# Antibody Fv substitutions against TnpV

The starting design was an antibody Fv set against a largely helical surface of the TnpV protein from Lachnospiraceae.

Target: MAIAISYHKGEYGMMYPNIEAEQEKLRLGKFGIMAMEYLEQNHRGRYQMLKMMGRLNEVLQPVEEEANQLLEATVKAYLKKHQPKQKDSTMEMWKIREQAQRTAEETVMAEVINKYH

Starting design: VH: EVQLQESGPSLVKPSQTLSLTCSVTGDSIILNSWSWIRKFPGNKLEYMGYIASDGSTYYHPSLKSRISITRDTSKNQHYLQLSSVTTEDTATYYCANKGGKYWGEGTLVTVSA VL: DIVLTQSPATLSVTPGDSVSLSCRASQSIGHSLHWYQQKSHESPRLLIKYGLVLQSGIPSRFSGSGSGTDFTLSINSVETEDFGMYFCQQSYQDISTFGGGTKLEIK

Backbone model:
Amino acid sequence: MAIAISYHKGEYGMMYPNIEAEQEKLRLGKFGIMAMEYLEQNHRGRYQMLKMMGRLNEVLQPVEEEANQLLEATVKAYLKKHQPKQKDSTMEMWKIREQAQRTAEETVMAEVINKYH
Amino acid sequence: EVQLQESGPSLVKPSQTLSLTCSVTGDSIILNSWSWIRKFPGNKLEYMGYIASDGSTYYHPSLKSRISITRDTSKNQHYLQLSSVTTEDTATYYCANKGGKYWGEGTLVTVSA
Amino acid sequence: DIVLTQSPATLSVTPGDSVSLSCRASQSIGHSLHWYQQKSHESPRLLIKYGLVLQSGIPSRFSGSGSGTDFTLSINSVETEDFGMYFCQQSYQDISTFGGGTKLEIK
């Protein structure tokens, strides 16, 4: 079940979310959080507007999903192309998977997160 | 479901300004970046430019002197203006979100005397 | 400007054939390449993002591969509904470019 966001009415009739920070953390994984930080650092006006409207999670959740889809596809492509010389080696397979993850995360950062706006 | 619809004249005379509207339903336009793309006779696509979610605009260099992309967030619409058109601007014009998931139906604009 | 060169310009096949369409970039664009289908009298339809990611609602007979400068769209067992134009698009630059397209037609 989706977590409902409660609001309180401010001095000039504006609605303010009561649990915005905790809801945003609960709904976002690491890429969503990185995109939020990128937005705050590089597009501060938009960040503040979306935060005030309580729509940060709504805007960032699709970025989280897209980032994870690219990560998964890139890891899969890497593993298909890079196979261990000793097929039974758990250590070699673990090293290959770690490099796949690292390479894919770099791709996601460069092509999704650091281009978000 | 997000939907886009282009509207505007289908016939424009040379030297006039082409003005098109993209109406967006199903979500607020501040949540996306919005592009204009055109398809020439012969199936060549040209990316004309986009308006980012923060209102910043980015234009194809060959069009920069003639193009304007604007928006009205209260009407949930964005707009294309292309000035000083010639017959070479005859094309089907599409609006789309920058990610390419949502496209309008396209509108054919013919530039003819 | 990043130029995308699609080949072949036209590909004539019989339904059931498997095909591959090529898109080559004039410089490395990482994974910032996307594939579209456009049938007659329709708007472009996004098939693959980032060279690899099959979009929701797109049949699994479509797949993408490649990175850097060489990208391939593959269709396993072409169906009659697949005939039309296919375009690649780069998003490496703020202003995208499209390839010239490949026409997939019935033999």

The prefixes H: and L: mark the binder's heavy and light chains, and unprefixed residues belong to the target. Numbering is sequential along each chain and follows no antibody scheme. All structures and binding outcomes here were computed, and none was measured.

In CDR-H1, H:D27 formed a salt bridge with R55, H:I30 lay against M53, and H:L31 against R55 and V59. CDR-H2 met R46 and H117. CDR-L1 reached T107, E111 and K115, while CDR-L2 and the framework residue L:K49 covered the stretch from E66 to A73. Each mutant was made from, and compared with, the best design so far, called the parent.

## H:L31I + L:Y50N

This mutant was predicted to bind far more weakly than the starting design. It could not be placed reliably on the target, so its contacts are unknown. In the parent, L:Y50 hydrogen-bonded to E66 and rested on L70 and V112, a surface that asparagine is probably too small to cover. Isoleucine also branches closer to the backbone than leucine, and either change could have been responsible.

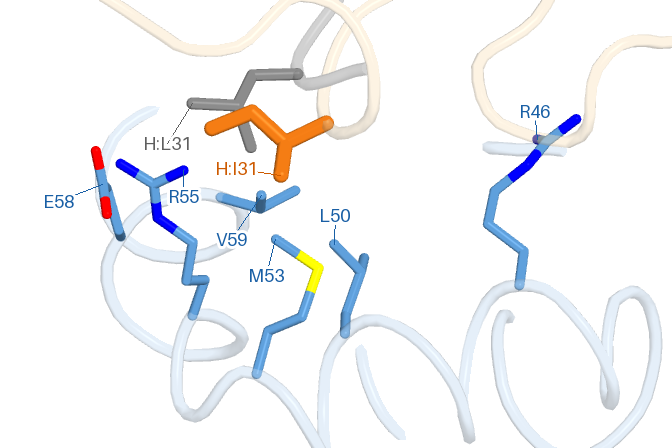
H:L31I near R55 and V59, with the old side chain gray, the new one orange and target residues blue. In every panel, a dashed line is a polar contact in that particular model; a bond that most other predictions lack is treated as absent in the text.

## H:S33E

Predicted affinity increased with H:S33E, and this mutant became the parent. Neither serine nor glutamate at this CDR-H1 position held a steady contact with the target, so the contacts do not explain the gain.

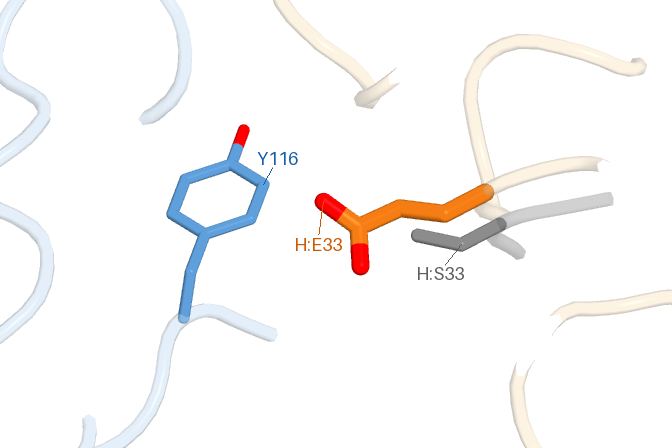
H:S33E shown with Y116.

## H:E33S + L:H31L

The pair was inferior by the score and was dropped. The restored serine only grazed H117. In CDR-L1, leucine kept the histidine's packing and backbone hydrogen bond with E111 but lost T107. Undoing the earlier gain at H:33 may account for the decline, though the leucine's share is unknown.

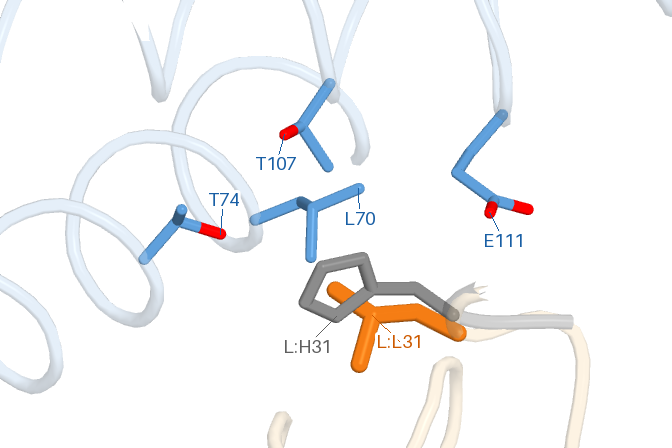
L:H31L beside T107 and E111.

## H:L31W

Tryptophan at H:31 sharply decreased predicted affinity. The parent's leucine lay against R55, whereas the mutant had no dependable binding position. Since this was the only substitution, a likely reading is that the site could not accommodate the large, rigid indole ring.

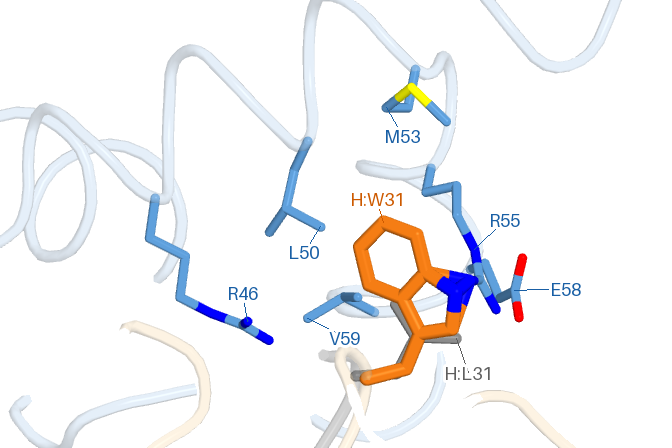
H:L31W among M53, R55, E58 and V59.

## H:D27E + L:S91F

Predicted binding was essentially unchanged, and the parent stayed. H:D27 had paired with R55 while sitting near the like-charged E58, and the longer glutamate held no steady contact. In CDR-L3, serine had brushed K115, and phenylalanine only brushed E111 and K115. The salt bridge may have been worth little, its attraction offset by repulsion from E58.

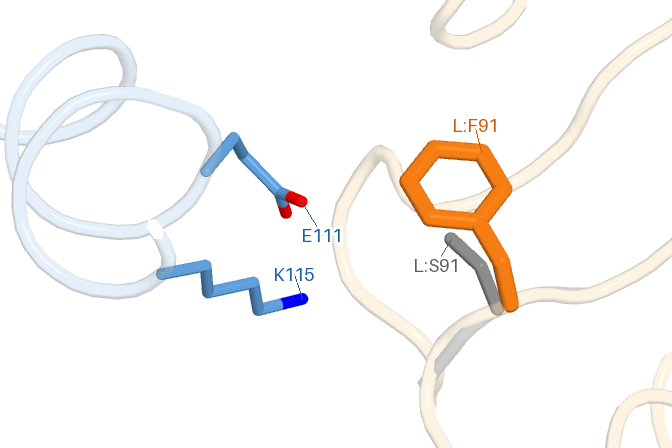
L:S91F next to E111 and K115.

## H:L31S + L:H31R

This combination was far inferior by the score. No reliable complex emerged to compare with the parent, where H:L31 packed against R55 and L:H31 against T107 and E111. Serine removed most of a nonpolar side chain, and arginine added length and positive charge, but their effects could not be separated.

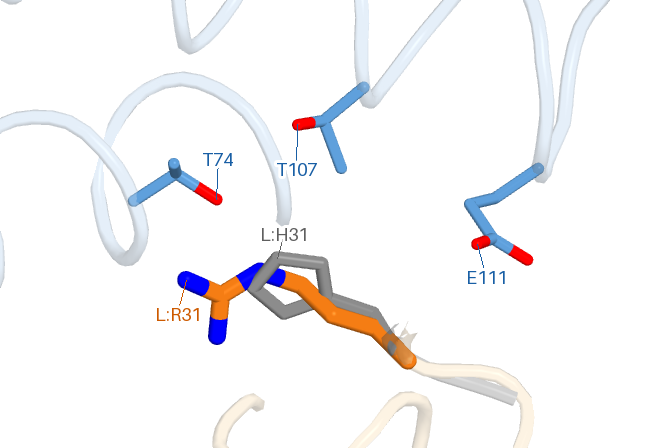
L:H31R with T74, T107 and E111.

## H:L31S + H:S53E

Despite a new salt bridge, the mutant was predicted to bind much more weakly. H:E53 in CDR-H2 replaced the serine's hydrogen bond to R46 with that charge pair and also leaned on Y116. H:S31 hydrogen-bonded to R55 where leucine had packed, and H:I30 lost M53. The polar gains apparently could not make up for the lost CDR-H1 packing, although neither substitution was tested alone.

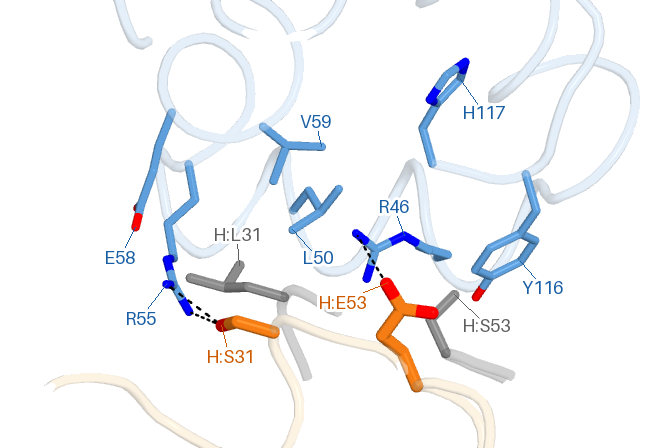
H:S53E and H:L31S with R46, R55, V59 and Y116.

## H:S53D

Aspartate at H:53 left predicted affinity about level and was not kept. Where serine had hydrogen-bonded to R46, it formed a salt bridge and also bonded to H43. The binder shifted, bringing H:L31 onto M49 and L50, and L:H31 onto L70. Meanwhile H:I30 left M53, L:H31 left T107, and L:S32 lost its hydrogen bond to E111. The gains and losses seem to have cancelled.

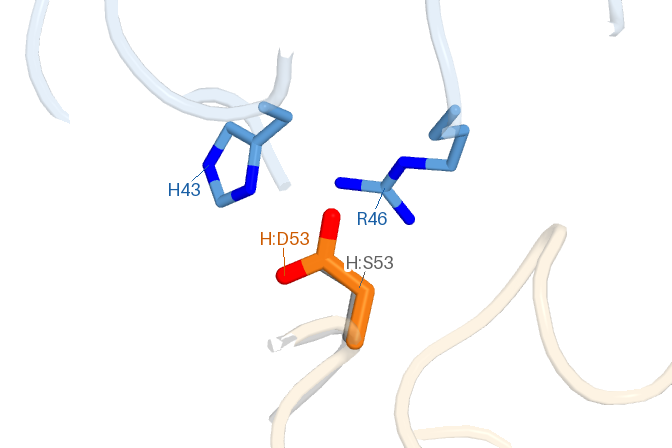
H:S53D with H43 and R46, the old binder laid onto the new pose.

## H:S53H + L:H31L

These substitutions were predicted to tighten binding, and both were carried forward. H:H53 kept the serine's hydrogen bond and packing with R46 and extended onto Y116 and H117. Its neighbor H:D54 gained packing and a backbone hydrogen bond with Y116. L:L31 kept T107 and the backbone bond to E111, though it no longer packed against E111. The imidazole ring, both polar and flat, plausibly suited the gap between R46 and the target's C-terminal residues, but this pair alone could not assign the credit.

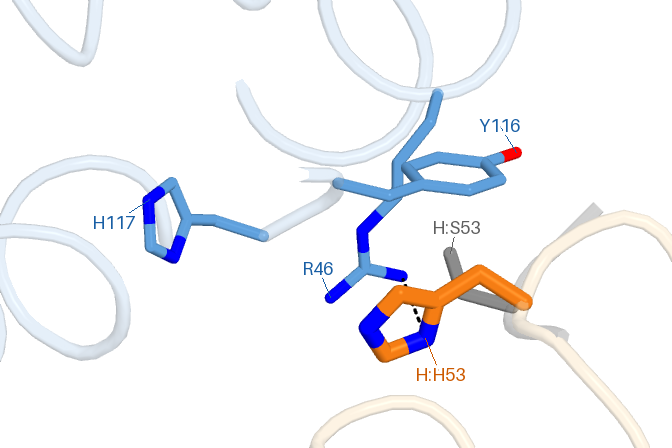
H:S53H with R46, Y116 and H117.

## H:E33F + L:Y50F

Predicted affinity decreased for this double mutant. H:F33 packed against Y116 and H117, where glutamate had only skimmed Y116, but H:D54 lost its backbone bond to Y116. L:F50 preserved the tyrosine's packing with E66, L70, E111 and V112 yet had no hydroxyl to bond with E66. Either lost hydrogen bond may have outweighed the added aromatic contact.

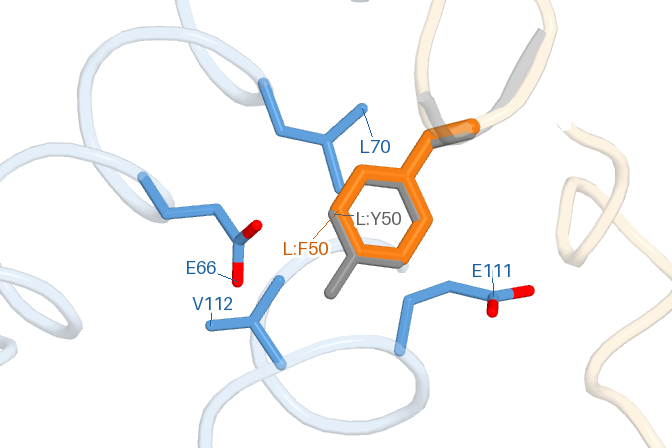
L:Y50F against E66, L70, E111 and V112.

## L:L31K

Lysine at L:31 was inferior to leucine by the score. It retained T107 and the backbone bond to E111, and it packed against E111 without forming a salt bridge. L:S32 gained a hydrogen bond to K115, but H:H53 and H:D54 both lost their hold on Y116. The cost may therefore have arisen across the interface, at CDR-H2.

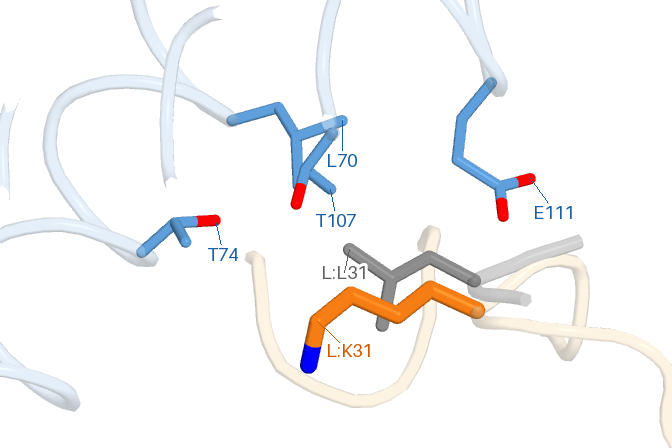
L:L31K near T107 and E111.

## H:D27F + H:A52S

The mutant was superior by the score and became the new parent. H:F27 gave up the salt bridge to R55 and made no steady contact, while H:S52 in CDR-H2 lightly touched Y116, which alanine had not steadily reached. H:L31 gained packing with E58 and V59. Removing a negative charge near E58 may have let CDR-H1 settle closer, but neither substitution was isolated.

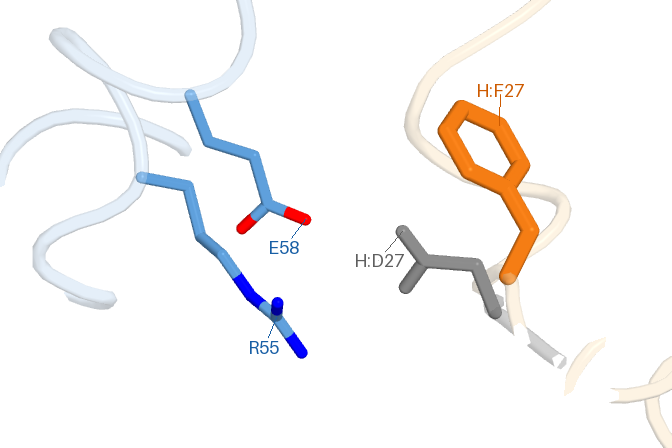
H:D27F shown with R55 and E58.

## H:N32S + H:D54F

A large decrease in predicted affinity followed these substitutions. H:N32 had just reached R46, and serine made no lasting contact. H:F54 lay against H43 and R46, whereas aspartate had rested on Y116. The binder shifted, and H:H53 lost a hydrogen bond it had made to the Y116 backbone. The bulky ring may have drawn CDR-H2 out of place, with the serine's contribution unresolved.

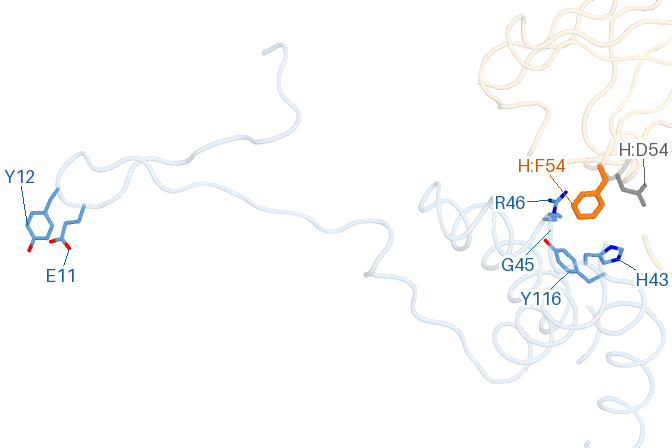
H:D54F with H43, R46 and Y116.

## H:D54H + L:K49G

This mutant was predicted to bind far more weakly, and it adopted a different pose. H:H54 only grazed Y116 and H117 in place of the aspartate's packing on Y116. Glycine removed the salt bridge from L:K49 to E66 and ended up faintly touching Y12. Both chains lost a contact that may have fixed the orientation, so neither change can be singled out.

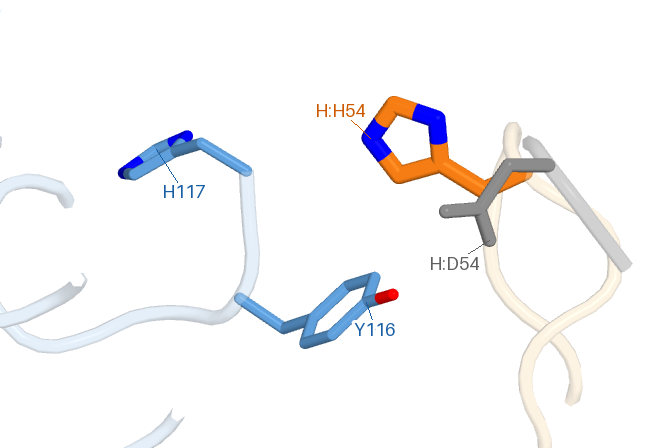
H:D54H with Y116 and H117, the old binder laid onto the new pose.

## H:H53S

Returning H:53 to serine greatly decreased predicted affinity. Serine still packed against R46, but the histidine's hydrogen bonds to R46 and the Y116 backbone disappeared, as did its packing with Y116 and H117. This single reversion showed that the parent depended on the histidine, and suggested that it had driven the earlier gain alongside L:H31L.

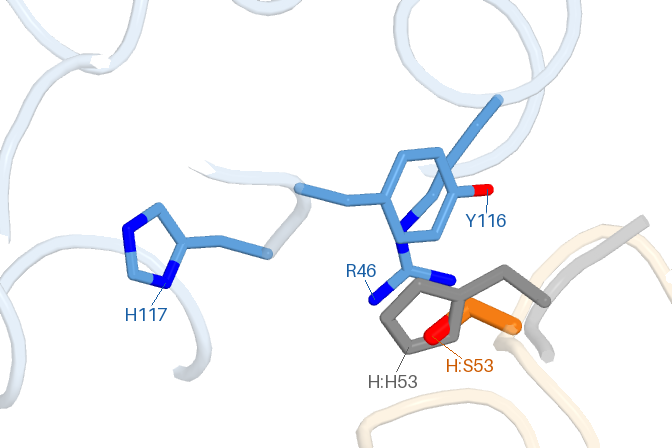
H:H53S beside R46, Y116 and H117.

## The resulting design

The best design carried H:D27F + H:S33E + H:A52S + H:S53H + L:H31L. It was predicted to bind far more tightly than the starting design, with a confidently modelled interface.

Final design: VH: EVQLQESGPSLVKPSQTLSLTCSVTGFSIILNEWSWIRKFPGNKLEYMGYISHDGSTYYHPSLKSRISITRDTSKNQHYLQLSSVTTEDTATYYCANKGGKYWGEGTLVTVSA VL: DIVLTQSPATLSVTPGDSVSLSCRASQSIGLSLHWYQQKSHESPRLLIKYGLVLQSGIPSRFSGSGSGTDFTLSINSVETEDFGMYFCQQSYQDISTFGGGTKLEIK

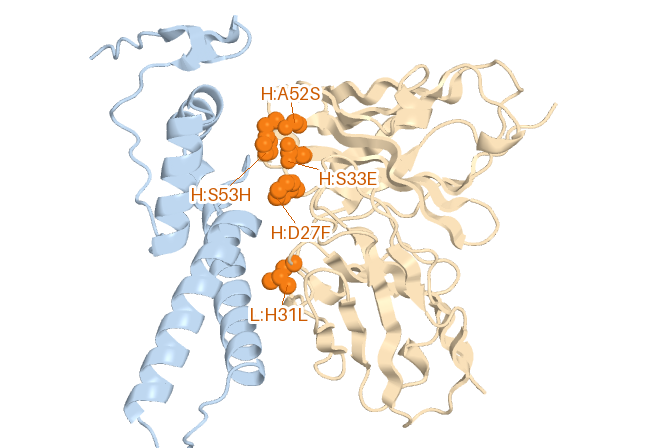
The whole final complex, with the target pale blue, the binder pale orange and side chains that differ from the start as orange spheres.

## What the target wants from a binder

The predictions favored histidine at H:53, where a ring capable of hydrogen bonding linked R46 to Y116 and H117. An aspartate paired with R46 brought no net gain. H:D54 supported the contact with Y116, and both mutants with a ring there fared badly, each alongside another substitution.

Around M53, R55 and V59, the predictions favored the aliphatic packing of H:I30 and H:L31. Every mutant that replaced H:L31 was far inferior, although only tryptophan was tested alone. The salt bridge from H:27 to R55 was dispensable, and glutamate was preferred over serine at H:33 for reasons the contacts left open.

On the light chain, the favored arrangement met E66 with the positive charge of L:K49 and the hydroxyl of L:Y50, whose ring covered L70 and V112. The evidence for both came from double mutants. L:L52 and L:V53 added nonpolar contact along that helix, and L:S32 and the L:31 backbone hydrogen-bonded to E111. Leucine was preferred to lysine at L:31. Overall, the predictions argued against extra bulk at H:31, against adding charges simply because an opposite charge lay nearby, and against changes that loosened CDR-H2 from Y116.